A binder to the Myxococcota UPF0102 protein DB32_004213 faced a mixed chemical surface. At this site, a helix bearing small nonpolar side chains lay beside a strand with exposed backbone groups, and charged residues bordered both. The problem was to bury the nonpolar surface without leaving polar groups stripped of water and short of partners.

Target sequence: MLAMRTRAETGSEAEALVAAKLASQGFAILGRNVRVGRLELDVIARRGSMIVVCEVRARSSARIAEPVESIDRAKIARIRRATAQWLTTAGLGGVSVRFDAASVVFDQDPPRIEYYEEAF

Starting nanobody: QVQLQESGGGLVQAGGSLRLSCVASGRISSSALMVWFRQAPGKERKFVAAIVGDFAEYAESVKGRFTISRDNAKNTVHLQMNSLKPEDTAVYYCHSHHDDGNKTYWGKGTQVTVSS

In silico complex, binder last:
Amino acid sequence: MLAMRTRAETGSEAEALVAAKLASQGFAILGRNVRVGRLELDVIARRGSMIVVCEVRARSSARIAEPVESIDRAKIARIRRATAQWLTTAGLGGVSVRFDAASVVFDQDPPRIEYYEEAF
Amino acid sequence: QVQLQESGGGLVQAGGSLRLSCVASGRISSSALMVWFRQAPGKERKFVAAIVGDFAEYAESVKGRFTISRDNAKNTVHLQMNSLKPEDTAVYYCHSHHDDGNKTYWGKGTQVTVSS
């Protein structure tokens, strides 16, 4: 009998799967669950001069057809500010930034990844 | 500081097999993302395979021929490469990312040469 996963364990697994997907697209992973002040950036990856910051959501089921989820405007602003701060601290100049979103659904094995480039 | 060391490269005829190993000199948790990349002369580094937890991903060009696996007790990741083609000729790099401390590591690479 498998132990029940906590929400934190499922979220961490989802971030790792998204990181593996980004690696499969040629990105080197720079961070997962990166704290910047009170905010967390879920996955940060780099390919050449492009930085991707990807927000990740873990879901246990998609039994109901889901509309495309959007991140609210206040969270978008916080993510953009946190990214700017992180780039400064990391000493990264001359990069472009793309903000992506991903939803990981744990209703099958392997889990299904819904990935949205330039989501915000 | 973790260091990654690749081994198992060499010269092999097309259709042959090689097994690459990437050994970490320090502890890497079982949740670490382990990736093989390769770089042919004059080309960009390209993804080959990744493993995290029980999940593996492969580049389309190697699916069915290559298998990534992990031996957590030995802090080692393997890449079993079967049905090798001249197009697989490259330096193969081991890469890791670990979420504690958000550290990334790269090996120095091992040469694989597949002759026709």

Each mutant was compared with the working design, the best sequence up to that point. Every structure, and every gain, loss or lack of change in binding, was estimated by computation rather than measured. Residues are numbered sequentially along each chain, not by an antibody scheme, and all replacements were in the nanobody.

## Mutant 1: Ser31 and Phe55

Serine 31 was changed to threonine in CDR1, and phenylalanine 55 to isoleucine in CDR2. Ser31 had grazed target Arg32, while Phe55 lay against target Glu13, Leu17, Pro110 and Pro111. Predicted binding was essentially unchanged, and the starting sequence was retained. Thr31 made a backbone hydrogen bond to Arg32, but Ile55 reached only Leu17, so a gain may have offset a loss.

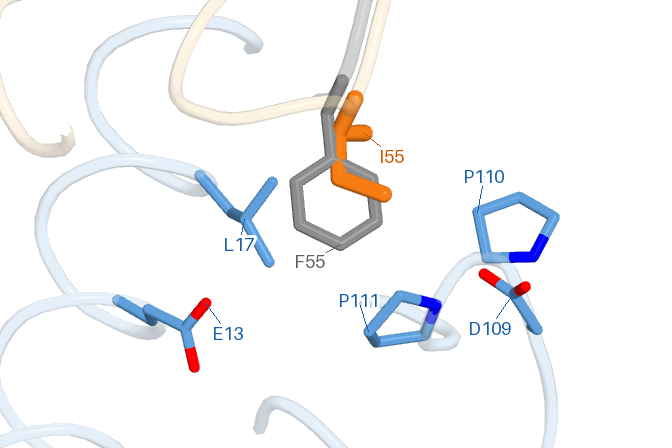
Phenylalanine 55 (gray) to isoleucine (orange), with target Glu13, Leu17, Pro110 and Pro111 in blue. Only one of the repeated predictions is pictured each time, with dashes for its possible hydrogen bonds; the text follows the consensus of the predictions, so the two can differ.

## Mutant 2: His97 and Asn102

Both replacements were in CDR3: histidine 97 to phenylalanine and asparagine 102 to glutamine. His97 had covered target Ile29, Gly31 and Arg32, hydrogen bonding to Arg32 through backbone and side chain. Asn102 had touched Gly31 and bonded to the Arg32 backbone. Predicted binding was weaker. The complex could not be modelled reliably, but disturbed hydrogen bonding along the strand was a plausible cause.

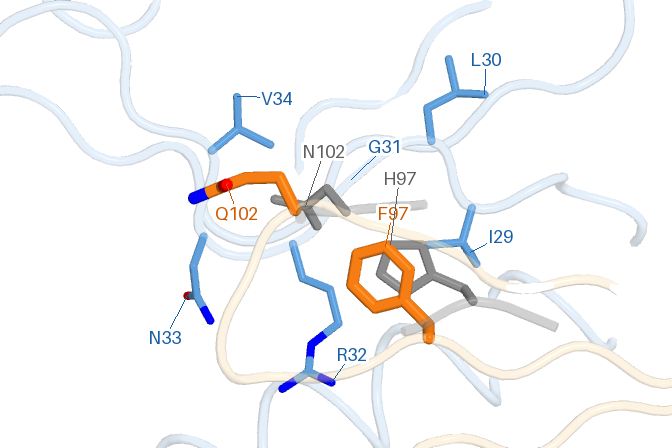
Histidine 97 to phenylalanine and asparagine 102 to glutamine, beside target Ile29 through Val34.

## Mutant 3: His97 and His98

Histidine 97 to phenylalanine was paired with histidine 98 to methionine. Whereas His97 sat on the target strand, His98 only brushed its Arg32. The pair made predicted binding much weaker and left the binding geometry uncertain. Phenylalanine lacks histidine's hydrogen-bonding nitrogens, which may have mattered.

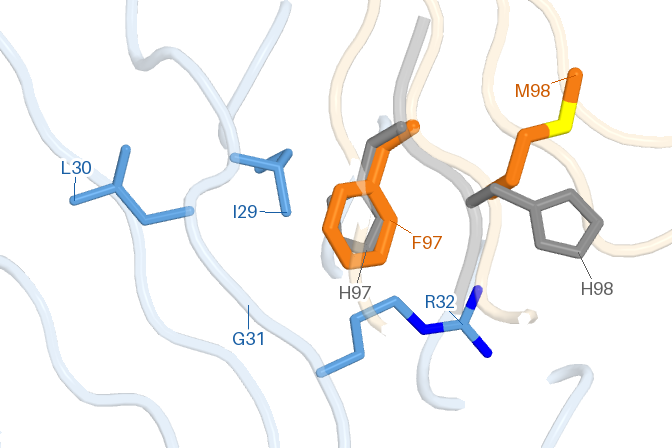
Histidine 97 to phenylalanine and histidine 98 to methionine, near target Ile29 through Arg32.

## Mutant 4: Polar residues at 97 and 98

At the same positions beside target Arg32, histidine 97 was changed to glutamine and histidine 98 to aspartate. Predicted binding was again much weaker, with no dependable structure. Polarity alone may not have substituted for the histidine ring, although Asp98 could also have been responsible.

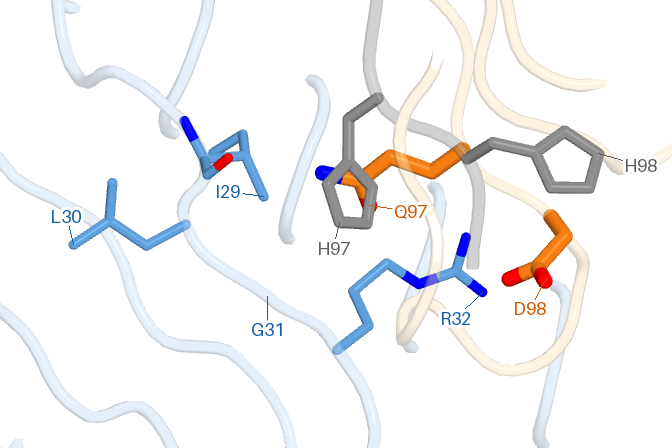
Histidine 97 to glutamine and histidine 98 to aspartate, near target Ile29 through Arg32.

## Mutant 5: Ala32 and Asp99

Alanine 32 to aspartate in CDR1 accompanied aspartate 99 to valine in CDR3. Ala32 had scarcely reached target Arg32, whereas Asp99 rested against it. Predicted binding was stronger, and both replacements entered the working design. The new residues made much the same contacts, leaving the gain unexplained. Valine may have suited the arginine's hydrocarbon stem, or Asp32 its charge.

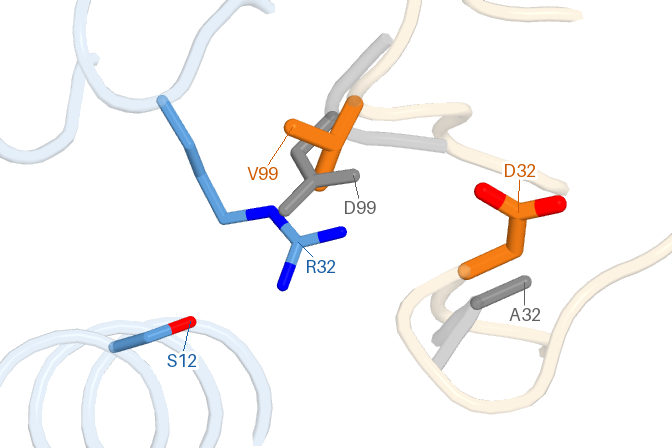
Alanine 32 to aspartate and aspartate 99 to valine, with target Ser12 and Arg32.

## Mutant 6: Leu33 and His97

Leucine 33 to arginine was combined with histidine 97 to phenylalanine. Leu33, in CDR1, had bridged target Ala19 and Ala20 on the helix and Ile29 on the strand, which His97 also touched. Much weaker predicted binding followed, and the nanobody could not be placed with confidence. A charge on this nonpolar patch was probably costly, but its effect was not separable from the loss of His97.

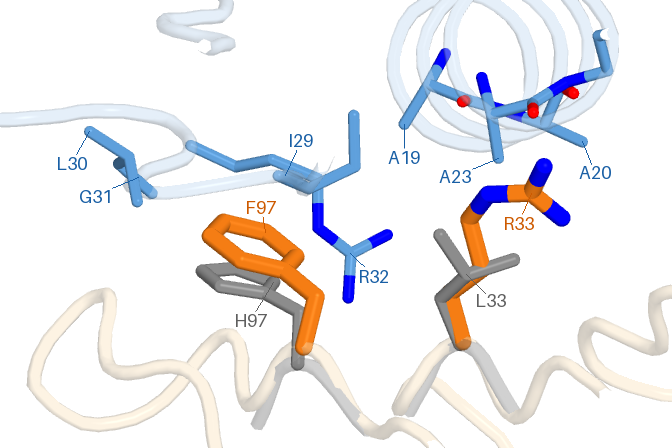
Leucine 33 to arginine and histidine 97 to phenylalanine, overlaid on the earlier design's pose, with target Ala19, Ala20, Ile29 and Arg32.

## Mutant 7: His97

Histidine 97 to phenylalanine was next made alone, replacing the ring that covered target Ile29 and Gly31 and bonded to Arg32. This sufficed to make predicted binding much weaker. Although no trustworthy structure emerged, the result suggested that aromatic packing could not replace histidine's hydrogen bonding.

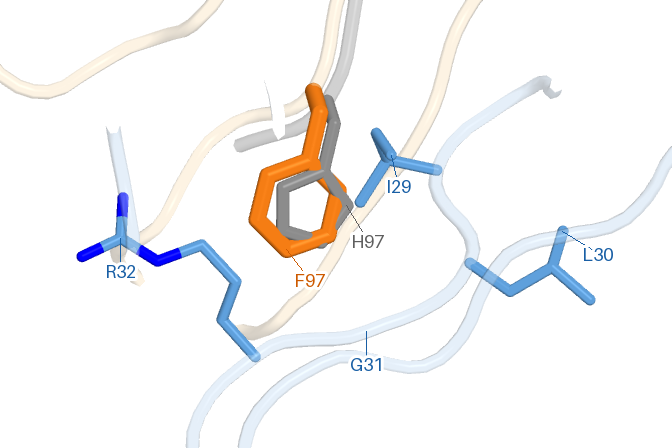
Histidine 97 to phenylalanine, with target Ile29 through Arg32.

## Mutant 8: Ser31 and Asn102

Serine 31 was changed to tryptophan and asparagine 102 to lysine. In the working design, both original residues hydrogen bonded to target Arg32, and Asn102 also met Gly31. Predicted binding became far weaker. Trp31 found no lasting contact, while Lys102 lost the hydrogen bond and lay against target Asn33, near Arg35. Lost bonds and repulsion between positive charges probably contributed.

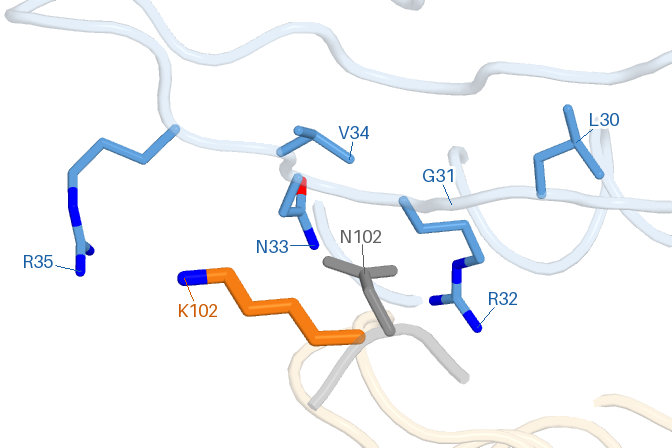
Asparagine 102 to lysine, with target Arg32, Asn33 and Arg35.

## Mutant 9: Phe55

Phenylalanine 55 to tyrosine added a hydroxyl to a ring then touching target Leu17 and Pro111. Predicted binding was stronger, so the tyrosine was carried forward. It contacted target Leu17, Ala20 and Pro110 without forming a hydrogen bond, suggesting that the ring had settled more favorably between helix and loop.

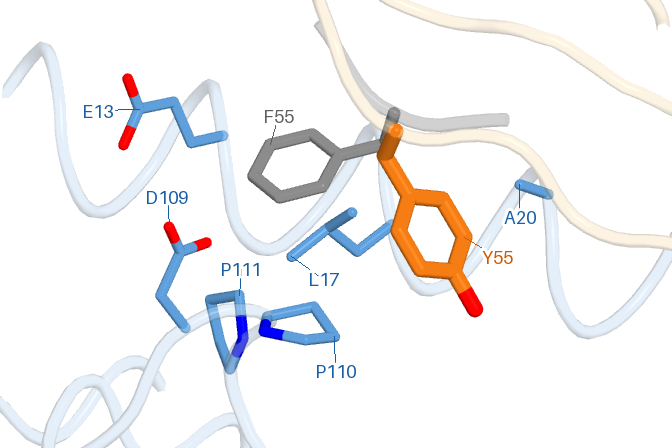
Phenylalanine 55 to tyrosine, among target Leu17, Ala20, Pro110 and Pro111.

## Mutant 10: Val52 and Tyr55

In CDR2, valine 52 was changed to leucine and tyrosine 55 to valine. Val52 had rested on target Ala16, and Tyr55 on Leu17, Ala20 and Pro110. The mutant had much weaker predicted binding and no well-defined placement. Since isoleucine at 55 had been tolerated in mutant 1, crowding by Leu52 was a reasonable suspect, though losing the ring may also have hurt.

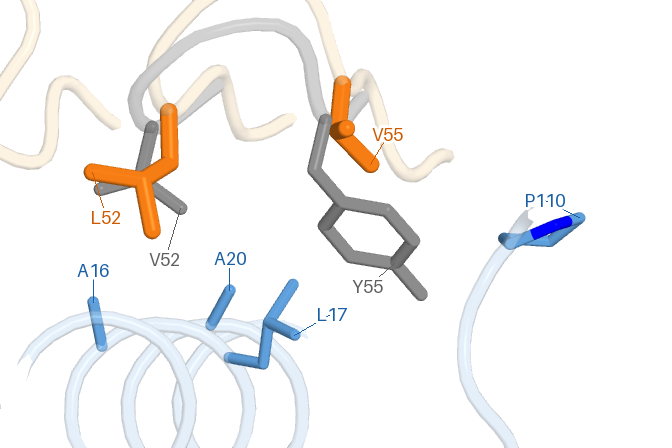
Valine 52 to leucine and tyrosine 55 to valine, with target Ala16, Leu17, Ala20 and Pro110.

## Mutant 11: Gly53 and Ala56

Glycine 53 to phenylalanine and alanine 56 to threonine altered CDR2 residues that had no persistent target contact. Predicted binding was stronger, and both joined the working design. Phe53 covered target Glu13 and Ala16, while Thr56 remained unengaged. Tyr55 left target Ala20, met Pro111 and hydrogen bonded to Arg5, and His97 regained a backbone bond to target Arg32. Added packing on the helix was a likely reason, although neither replacement was tested alone.

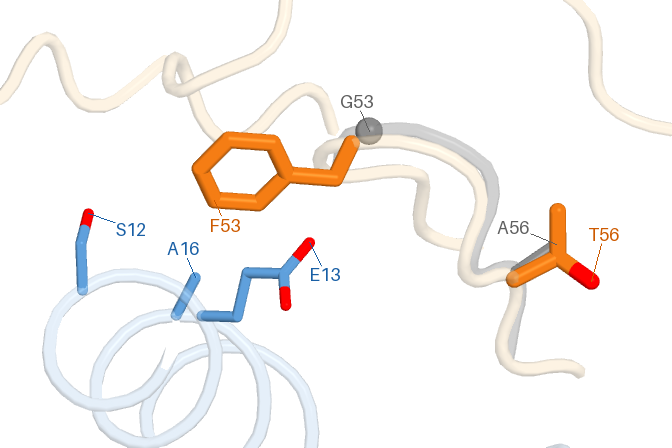
Glycine 53 to phenylalanine and alanine 56 to threonine, with target Ser12, Glu13 and Ala16.

## Mutant 12: Asn102

Asparagine 102 to glutamine lengthened the side chain that touched target Gly31 and bonded to the Arg32 backbone. The result was weaker predicted binding. Gln102 kept the bond but traded Gly31 for target Val34, so the shorter amide apparently fitted the strand better.

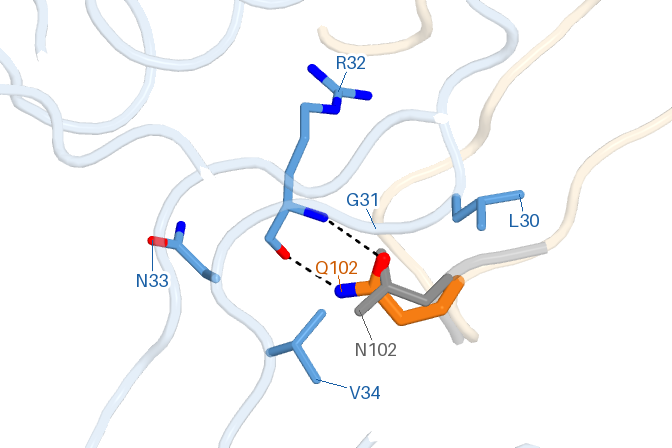
Asparagine 102 to glutamine, with target Gly31, Arg32 and Val34.

## Mutant 13: Glu57 and Asn102

Glutamate 57 to alanine was paired with asparagine 102 to aspartate. Glu57, in CDR2, had no regular target partner, whereas Asn102 met target Gly31 and Arg32. Predicted binding was weaker here too. Ala57 stayed out of contact, and Asp102 kept the backbone bond but lost Gly31. That loss, shared with glutamine and lysine, may have mattered, as may the altered charges.

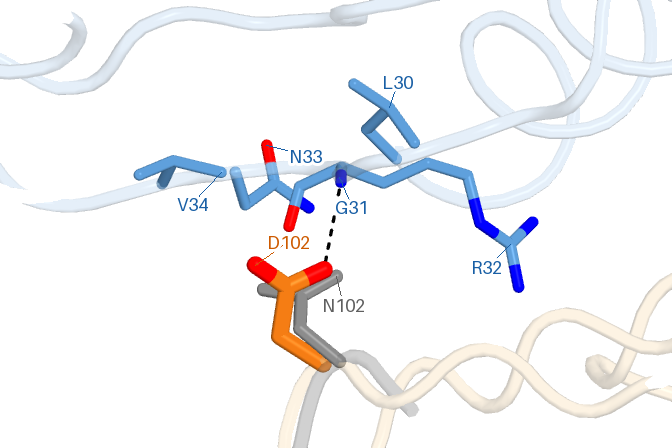
Asparagine 102 to aspartate, beside target Leu30 through Val34.

## Mutant 14: Tyr55

Tyrosine 55 was changed to glutamate. The tyrosine had bonded to target Arg5 and lain against Glu13, Leu17 and Pro111. Predicted binding was far weaker. Glu55 retained only Leu17 and sat near target Asp109, suggesting that repulsion compounded the lost packing. Nanobody Thr104 also exchanged its bond to the target Ile29 backbone for contact with Leu30.

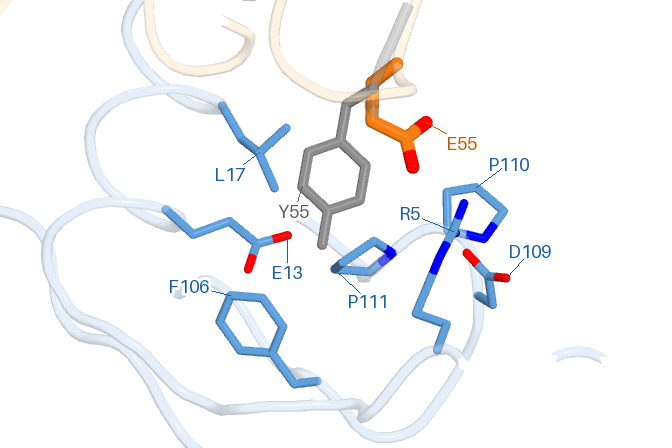
Tyrosine 55 to glutamate, with target Arg5, Glu13, Leu17 and Asp109.

## Mutant 15: Leu33 and His97 again

Leucine 33 to isoleucine accompanied histidine 97 to phenylalanine. Leu33 had touched target Ala19, Ala20 and Ile29, while His97 lay along the strand, bonded to Arg32. Together the replacements gave much weaker predicted binding. Ile33 only skimmed the helix, and Phe97 covered target Ile29 through Arg32 without hydrogen bonding. Nanobody Ser31 and Thr104 lost their hydrogen bonds and Val99 its packing. New contacts, from His95 to the target Ile29 backbone and from Thr104 to target Leu30, apparently could not compensate.

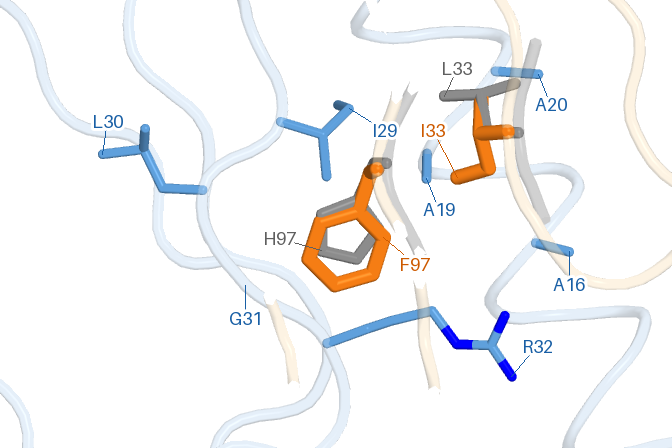
Leucine 33 to isoleucine and histidine 97 to phenylalanine, with target Ala16, Ala19, Ile29 and Arg32.

## Mutant 16: Leu33

Leucine 33 to isoleucine alone moved the branch point of the side chain facing target Ala19, Ala20 and Ile29. Predicted binding stayed about the same, and leucine was kept. Ile33 touched target Ala19 and Arg32, and nanobody His95 bonded to the Ile29 backbone. This tolerance implicated Phe97 in the preceding loss.

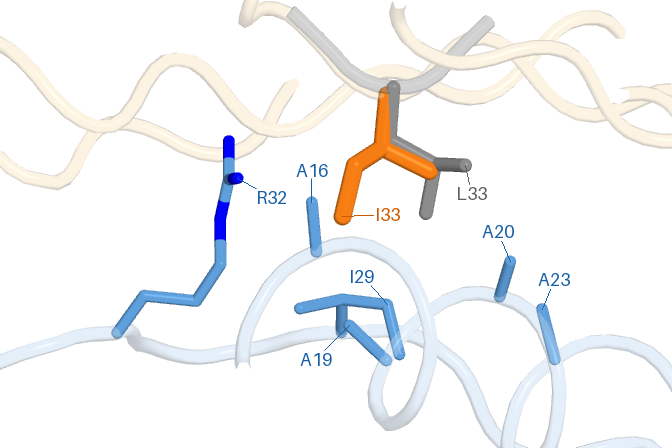
Leucine 33 to isoleucine, with target Ala19, Ala20, Ile29 and Arg32.

## The resulting design

The best design was mutant 11, with far stronger predicted binding than the start and a confidently modelled interface. Its new residues were Asp32, Phe53, Tyr55, Thr56 and Val99.

Final nanobody: QVQLQESGGGLVQAGGSLRLSCVASGRISSSDLMVWFRQAPGKERKFVAAIVFDYTEYAESVKGRFTISRDNAKNTVHLQMNSLKPEDTAVYYCHSHHVDGNKTYWGKGTQVTVSS

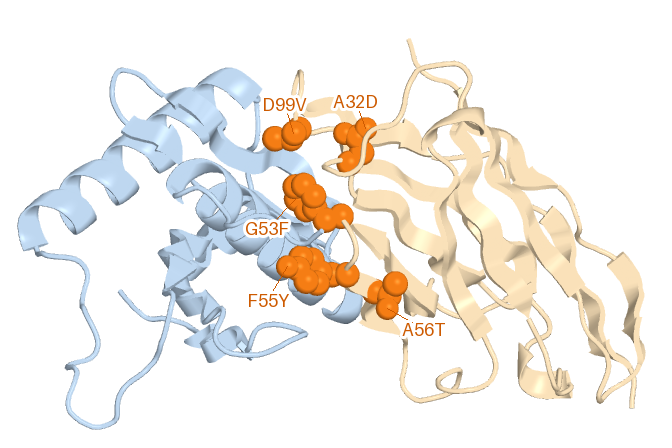
The final complex, with the target pale blue, the nanobody pale orange and the replaced side chains as orange spheres.

Along the target strand, the predictions favored closely fitted hydrogen bonding: histidine at nanobody position 97 and asparagine at 102, supported by Ser31 and Thr104. Over the helix they favored nonpolar cover from leucine or isoleucine at 33 and tyrosine at 55, alongside the unchanged Val35, Phe47 and Val52. Phe53 with Thr56, and Val99 with Asp32, were favored as pairs. The clearest things to avoid were phenylalanine at 97, a longer amide at 102 and a negative charge at 55. Charged residues at 33 or 102 and a larger side chain at 52 were also disfavored, but were seen only alongside other replacements.